User: The target is nuclear transport factor 2.

Target sequence: MGDKPIWEQIGSSFVQHYYQLFDTDRTQLGAIYIDASCLTWEGQQFQGKAAIVEKLSSLPFQKIQHSITAQDHQPTPDSCILSMVVGQLKADEDPIMGFHQMFLLKNINDAWVCTNDMFRLALHNFG

Starting binder sequence: SPEGLTPEHRRRIALIAARHYGGTPPGAPLEPENQAIKILLSRLLKGTEEARRRVRAFIKLAARADKPQYREILDLVDDMDRQ

Modelled complex:
Amino acid sequence: MGDKPIWEQIGSSFVQHYYQLFDTDRTQLGAIYIDASCLTWEGQQFQGKAAIVEKLSSLPFQKIQHSITAQDHQPTPDSCILSMVVGQLKADEDPIMGFHQMFLLKNINDAWVCTNDMFRLALHNFG
Amino acid sequence: SPEGLTPEHRRRIALIAARHYGGTPPGAPLEPENQAIKILLSRLLKGTEEARRRVRAFIKLAARADKPQYREILDLVDDMDRQ
Repeated sequence: MGDKPIWEQIGSSFVQHYYQLFDTDRTQLGAIYIDASCLTWEGQQFQGKAAIVEKLSSLPFQKIQHSITAQDHQPTPDSCILSMVVGQLKADEDPIMGFHQMFLLKNINDAWVCTNDMFRLALHNFG
Repeated sequence: SPEGLTPEHRRRIALIAARHYGGTPPGAPLEPENQAIKILLSRLLKGTEEARRRVRAFIKLAARADKPQYREILDLVDDMDRQ
């Protein structure tokens, strides 16, 4: 596995850190976003770090665990990283639900931050 | 098992469906919001506790519980759980 492209290494590390932090304490996700960031959560848009963290913090569960089923990473022409995640989550005692999420990552001051974030539950499908 | 749905709960599902997409011609596409409602109601027609739990979890996590059409579905799920 030592031959992975750098964007795959960076993207997968970001995704791993994102869900670890989300599942541990999502109120701390502010460091992931910037004032220019946009989140679309099930079709609702939230603009800016403060609004995004407020939305994620207000989600109605106490415990959650994400597990990644697949992920893909691409470099963009302007040196960002596009990361797509397919996975499953379990919130509290609810049934396991599938989800899709896409991140656009940008390097700012030697740190990779998320400028765009789109999340959808897998409404149709099996499990 | 004999019944997962009472006749009353089946009637309420049909009334909600009629209100949100009952006038749509067969085969015509639904607006996305009504497509989501149709999927949730179709799951409730299974009549199982698992289907009810999935419908509730979706509405809660998708942050739609304060929208009237989804609150209506949640009220139905609550009544079904009490049967």

Advisor: All structures and binding outcomes here are predictions from modelled target–binder complexes, not measurements.

User: The first trial is K60Y. Binder K60 rests against target P60 and forms a salt bridge with target D94. Could tyrosine boost binding?

Advisor: No, it is predicted to reduce binding, so the starting design remains the incumbent, the best so far. The tyrosine only grazes target P60, and the salt bridge is gone. A neutral ring probably cannot replace a positive charge beside this acidic target loop.

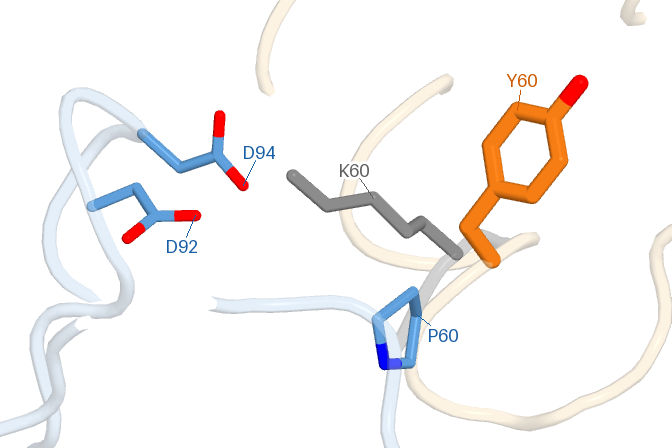
K60Y near target P60, D92 and D94, with the old side chain gray, the new one orange and target residues blue. The close-ups each come from a single predicted structure, whose polar contacts are dashed; a bond that most other predictions lack is treated as absent in the text.

User: Binder L40 touches target L123, while binder L61 nestles among target W41, F61, L89 and L121, its backbone hydrogen-bonded to W41. How does L40K+L61S affect recognition?

Advisor: Predicted recognition suffers badly, and the incumbent stays. The variant has no reliable modelled placement. Trading two leucines for polar residues plausibly strips away hydrophobic packing, though their shares of the damage cannot be separated.

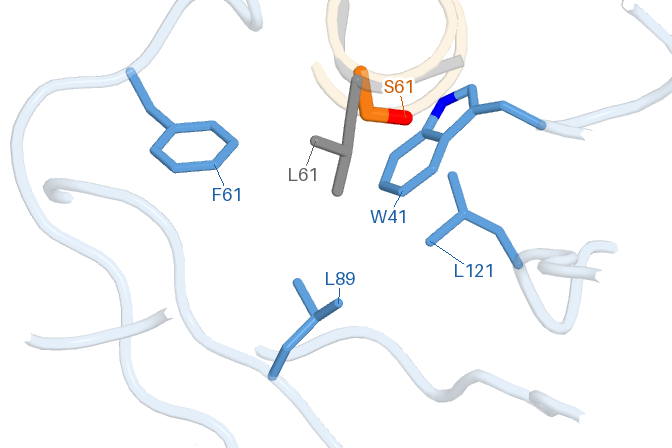
L61S laid onto the earlier design's pose, with target W41, F61, L89 and L121.

User: Binder F58 lies against target L121 and L123. Does F58M do anything to binding at all?

Advisor: Yes, it weakens predicted binding and is dropped. Methionine reaches target L123 but loses L121, while binder R43 picks up target F126. A flexible chain may cover the two leucines less well than a broad ring.

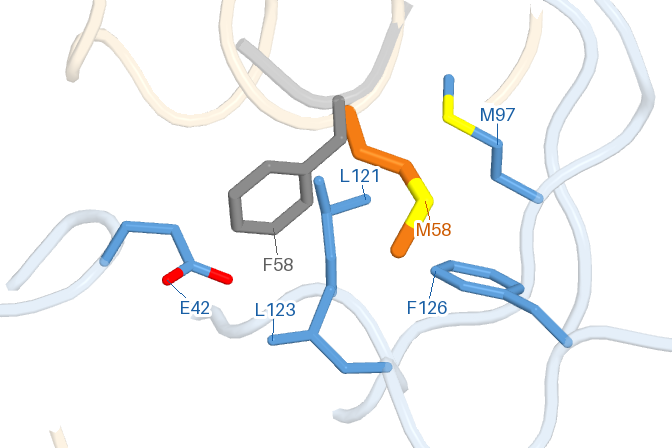
F58M with target E42, M97, L121, L123 and F126.

User: Could F58I+L61W improve binding? It changes both the binder's ring on target L121 and L123 and its leucine in the pocket around target W41.

Advisor: No, computed binding falls, and neither substitution is kept. Binder I58 retains both leucine contacts. Binder W61 keeps the backbone hydrogen bond and touches target W41, F61, I64, L89, A91, M97 and F119. These wider contacts do not explain the loss; crowding by tryptophan or the missing ring at 58 could be responsible.

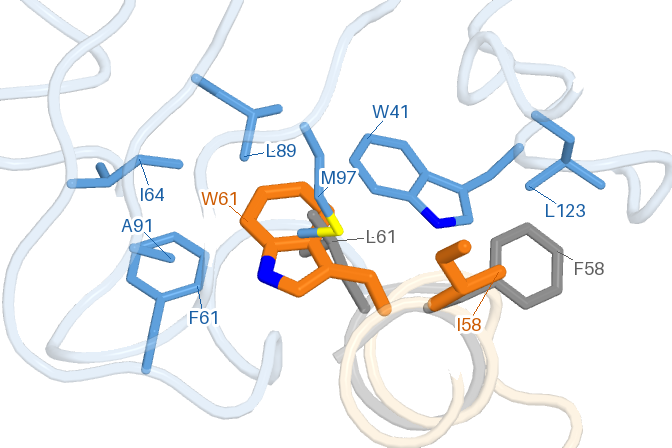
F58I+L61W with target W41, F61, I64, L89, A91, M97 and L123.

User: Binder A57 sits against target D94 and M97. Can you help me understand what A57S does to recognition?

Advisor: Predicted recognition looks essentially the same, so alanine stays. Serine hydrogen-bonds to target D94 but leaves M97. Elsewhere, binder R43 gains target F126 and binder L61 loses target L89. The new polar bond may simply offset the lost packing.

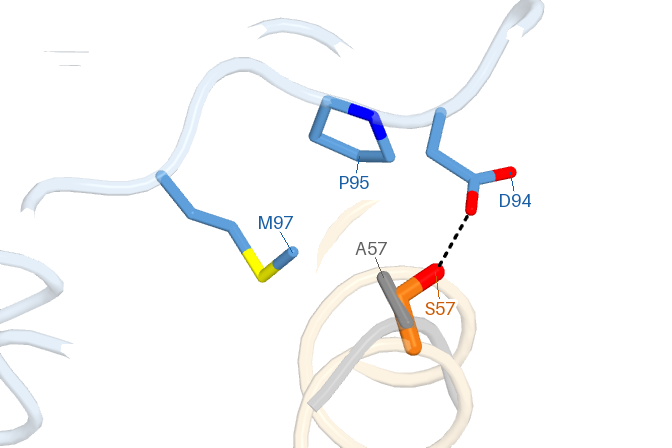
A57S beside target D94, P95 and M97.

User: Binder A62 touches target E42. Does A62L make any difference?

Advisor: Yes, binding is predicted to weaken, and the incumbent stands. No dependable pose emerges to show the new contacts. One possibility is that leucine is too bulky and greasy for a spot beside a charged glutamate.

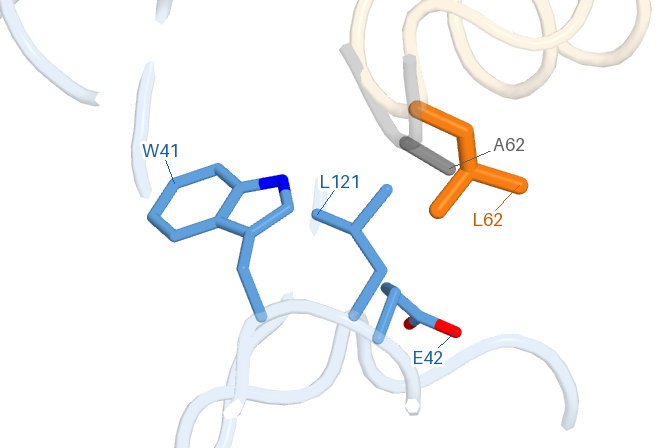
A62L with target W41, E42 and L121.

User: Binder I39 leans on target L123, and binder L61 occupies the pocket by target W41. Could I39E+L61P strengthen binding?

Advisor: No, the prediction is a large loss, and both are discarded. The complex cannot be placed with confidence. Glutamate brings charge to a hydrophobic contact, and proline tends to disrupt helices, here the binder's third, so either could be at fault.

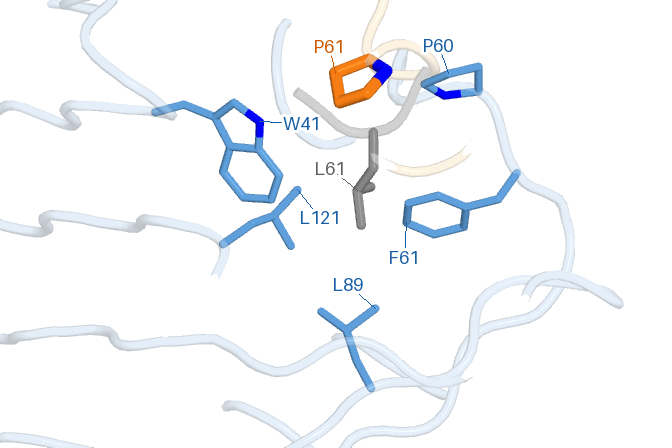
L61P overlaid on the earlier design's pose, with target W41, P60, F61, L89 and L121.

User: R43, on the binder's second helix, hydrogen-bonds to the backbone of target L123 and H124. I wonder how R43I affects recognition.

Advisor: Predicted recognition improves, and this variant becomes the incumbent. Isoleucine settles against target N125, which also gains hydrogen bonds from binder S42 and K46. Binder R54 moves its hydrogen bond from the backbone of target I96 to that of H124. Removing the long arginine may let the target's C-terminal tail fit more snugly against the binder.

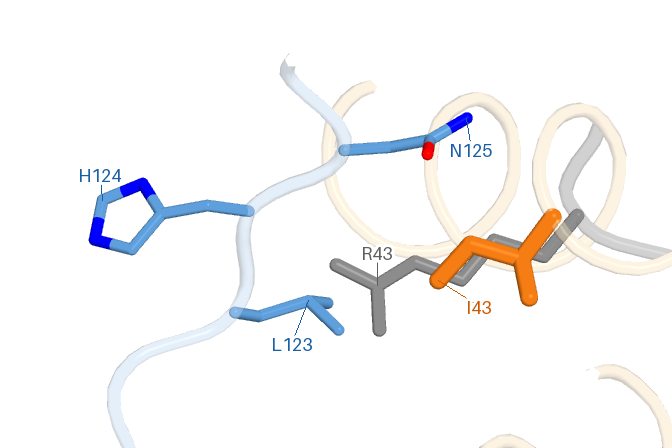
R43I beside target L123, H124 and N125.

User: Binder loop residue R64 forms a salt bridge with target E42 but also lies near the positive target R120. Does R64L change binding at all?

Advisor: Not really, it is neutral in the prediction, and arginine is retained. Leucine makes no lasting contact with the target. Losing an attraction and a repulsion together may roughly cancel out.

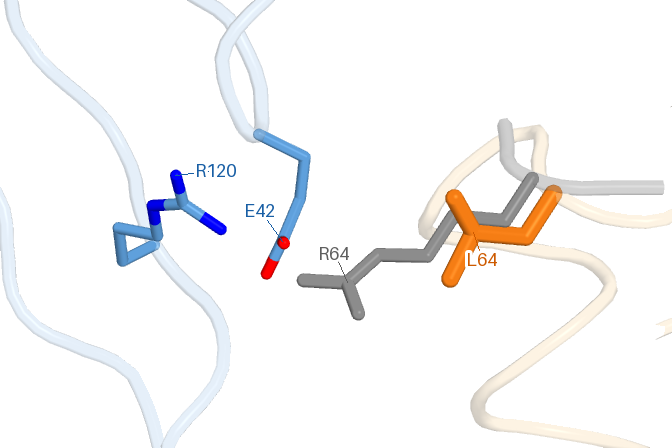
R64L with target E42 and R120.

User: Binder A36 only brushes target L123, while binder F58 covers target L121 and L123. Could A36I+F58Y boost affinity?

Advisor: Yes, predicted affinity rises, and both join R43I in the incumbent. Binder I36 now packs against target L123. Binder Y58 keeps both leucines and adds packing and a hydrogen bond with target E42, whose backbone also bonds to binder R64. Fuller hydrophobic coverage and a hydroxyl at the patch's polar edge are both plausible benefits, but neither is isolated.

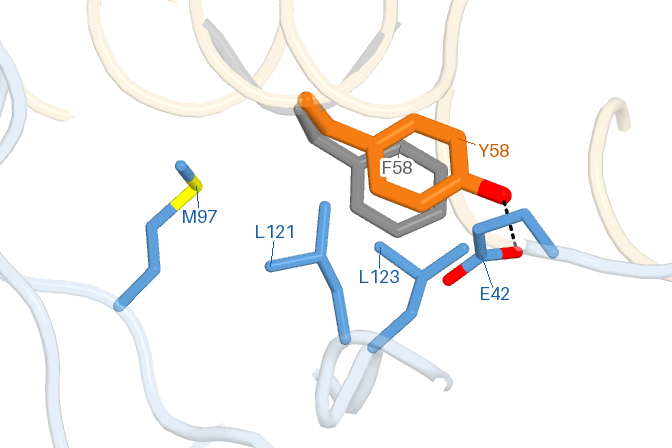
F58Y with target E42, M97, L121 and L123.

User: Binder S42 has only a glancing contact with target N125, and binder Y58 engages target E42, L121 and L123. What happens to recognition with S42Y+Y58L?

Advisor: Modelled recognition suffers, so the pair is set aside. Binder Y42 finds no stable partner, and L58 touches target M97 and L123 but gives up E42 and L121. Binder L40 also loses target L123, and binder I43 and K46 lose target N125. The cost could come from the missing tyrosine at 58, the loosened target tail, or both.

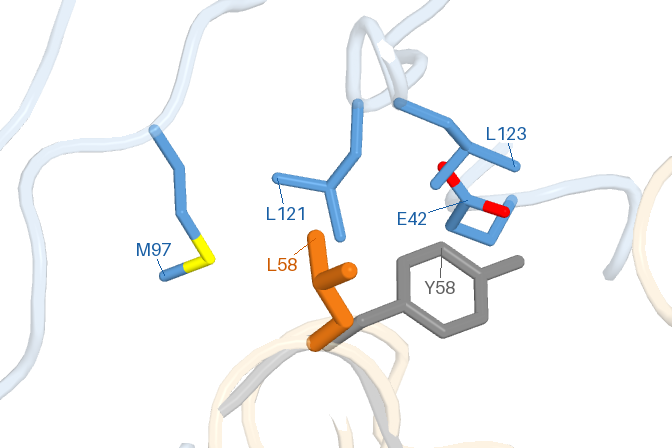
Y58L with target E42, M97, L121 and L123.

User: Binder A65 sits in a loop with no persistent target contact. Does A65R do anything?

Advisor: Yes, it weakens computed binding and is not kept. Arginine merely skims target Q44, and the pose shifts. Binder R54, V55 and Y58 gain target F126, while binder I39 and L40 lose target L123 and binder I43 loses target N125. The weaker grip of the second helix may explain the loss, though the cause of the shift is unclear.

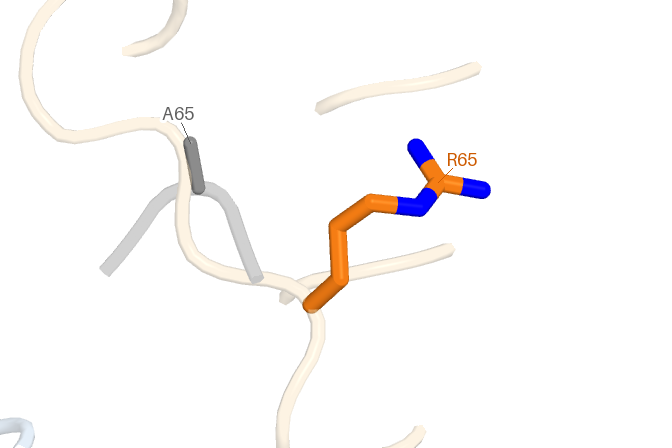
A65R, with the old binder laid onto the new pose and no target residue near enough to draw.

User: Could S42T+A57L tighten binding? Binder S42 grazes target N125, and binder A57 is tucked against target D94 and M97.

Advisor: No, binding is expected to drop, and the incumbent holds. Leucine keeps alanine's partners, while threonine has no steady one. Binder R54 gains target F126 and a bond to the I96 backbone, but binder L40, I43 and K46 lose contacts with the target's tail. Extra bulk at 57 or branching at 42 might disturb the fit.

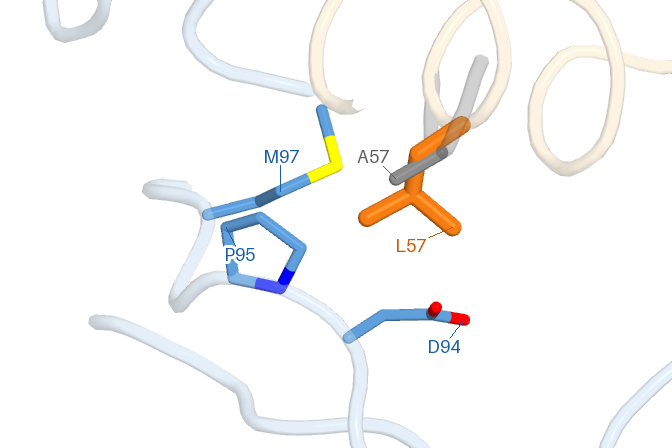
A57L beside target D94, P95 and M97.

User: Binder I43 rests on target N125. Could you explain the effect of I43N on recognition?

Advisor: Recognition is predicted to stay about level, so isoleucine remains. Binder N43, L40 and R54 all meet target F126, and R54's hydrogen bond returns from target H124 to I96. Binder L40 loses target L123, and binder K46 loses target N125. Since a polar residue does about as well, the earlier gain probably owes more to removing arginine than to adding a hydrophobic group.

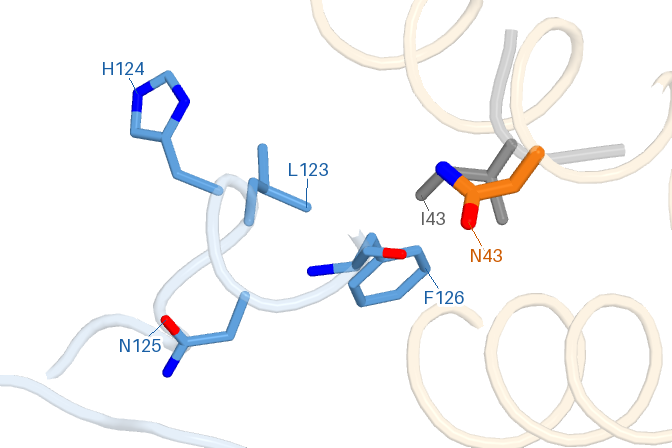
I43N with target L123, H124, N125 and F126.

User: Back at binder A62, which contacts target E42, does A62T matter for binding?

Advisor: Not really, the computed effect is neutral, and alanine stays. Threonine touches target E42 and L121, binder K60 gains a salt bridge with target D92, and binder L61 reaches target A91. In exchange, binder L61 loses target L89 and its bond to W41, and binder Y58 stops packing against target E42. These trades seem to balance, suggesting room for threonine where leucine fares worse.

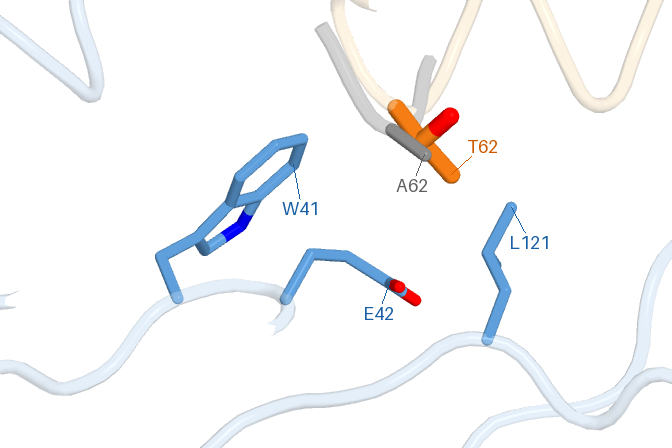
A62T with target W41, E42 and L121.

User: In the incumbent, binder L61 contacts target W41, F61, L89, M97 and L121, with its backbone bonded to W41. Could L61V boost binding?

Advisor: Yes, it is predicted to, and L61V is carried into the incumbent. Valine keeps the backbone hydrogen bond and packs against target F61, M97 and L121, while binder K60 adds a salt bridge to target D92. A compact side chain may let the helix seat better. That bridge also appears with the neutral A62T, so it is unlikely to be the whole explanation.

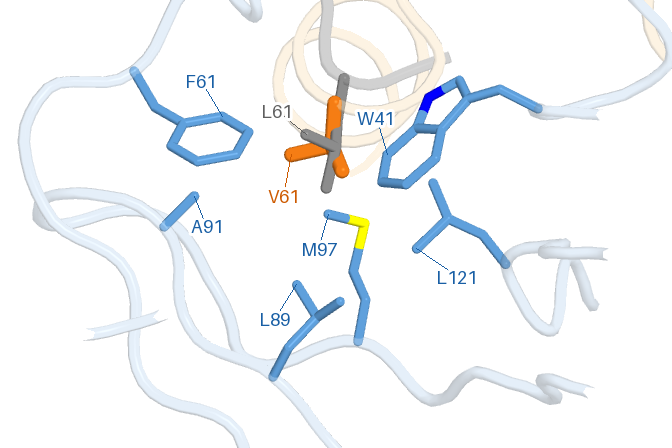
L61V among target W41, F61, L89, A91, M97 and L121.

User: Binder R53 hydrogen-bonds to the backbone of target E93 and lies along P95. How well is the target recognised after R53L?

Advisor: About equally well in the prediction, so the incumbent is unchanged. Leucine preserves the contact with target P95 without the hydrogen bond. That bond probably adds little, perhaps because water can satisfy the same backbone group.

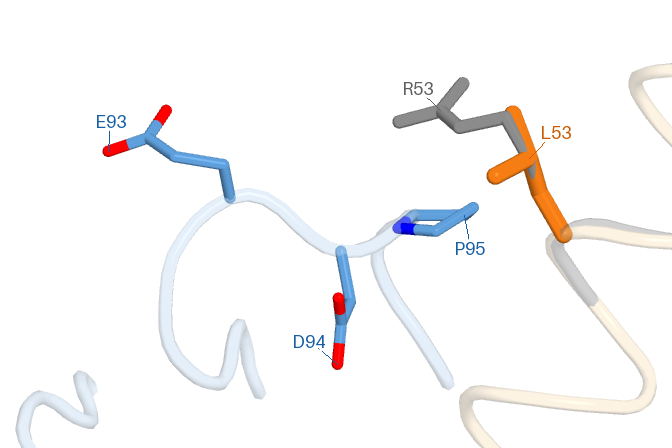
R53L beside target E93, D94 and P95.

User: Binder K60 now pairs with target D92 and D94 and touches P60. Binder V61 contacts target F61, M97 and L121 and bonds to W41. Does K60V+V61M alter binding?

Advisor: Yes, it greatly weakens predicted binding and is rejected. Binder V60 forms neither salt bridge and hardly reaches target P60. Methionine keeps the packing partners at 61 but loses the backbone bond to target W41. Binder R54 gains target F126, while binder L40 and S42 let go of target L123 and N125, respectively. The lost charge probably contributes, as with K60Y, but methionine may share the blame.

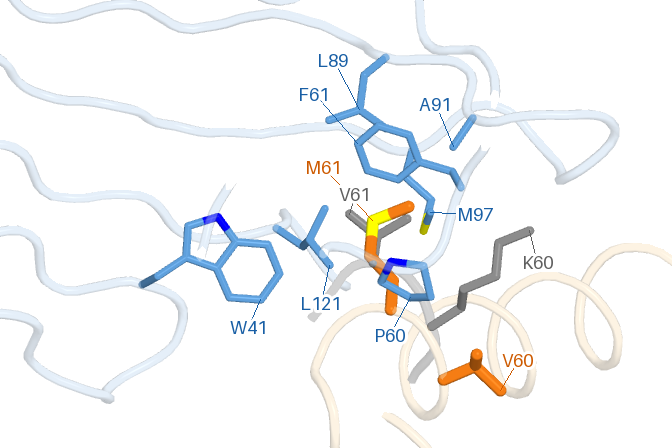
K60V+V61M with target W41, P60, F61, L89, A91, M97 and L121.

User: Binder A57 still sits against target D94 and M97. Could A57K increase affinity?

Advisor: No, predicted affinity falls sharply, and alanine is kept. The variant yields no trustworthy pose. Although lysine might seem a good partner for target D94, the site is probably too tight for a long side chain, consistent with serine being tolerated.

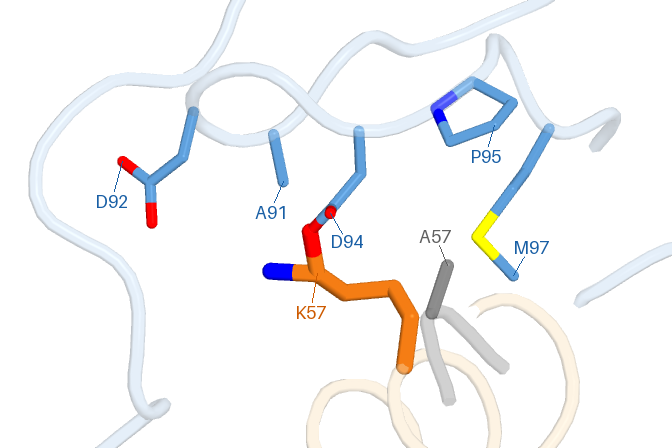
A57K with target A91, D92, D94, P95 and M97.

User: Which design comes out best overall?

Advisor: The incumbent carrying A36I+R43I+F58Y+L61V, which has a confidently modelled interface and is predicted to bind far better than the start.

Its sequence: SPEGLTPEHRRRIALIAARHYGGTPPGAPLEPENQIIKILLSILLKGTEEARRRVRAYIKVAARADKPQYREILDLVDDMDRQ

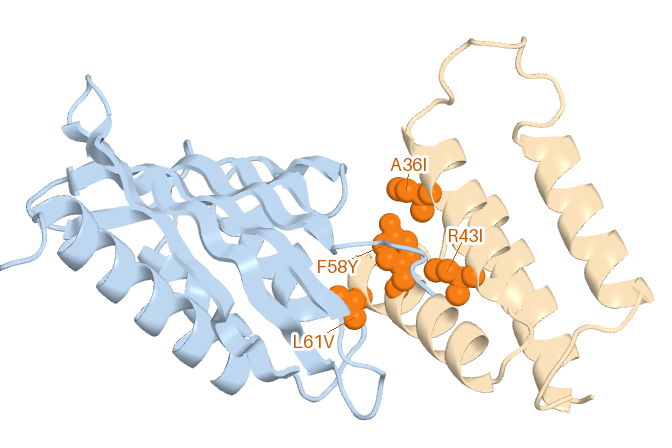
The whole final complex, with the target pale blue, the binder pale orange and side chains that differ from the start as orange spheres.

User: What does this target want from a binder?

Advisor: The predictions favor a closely fitted third helix. At binder position 61, they prefer a compact hydrophobic residue, valine over leucine, against target F61, M97 and L121, with its backbone bonded to W41. Binder 60 does best as lysine, facing target D92 and D94. Binder 58 favors an aromatic ring over target L121 and L123, with tyrosine also reaching E42, and binder 57 and 62 are best kept small.

On the second helix, the favored design surrounds target L123 with hydrophobic residues at binder 36, 39 and 40, while binder S42 and K46 hydrogen-bond to target N125. The benefit of I36 is seen only together with Y58. Binder 43 accepts isoleucine or asparagine, and binder 53 and 64 tolerate leucine without gain.

The predictions argue against arginine at binder 43 or 65, long side chains at 57 or 62, and removing the ring at 58 or the charge at 60. On the evidence of paired substitutions only, they also disfavor charges at binder 39 or 40, and serine, proline, tryptophan or methionine at 61.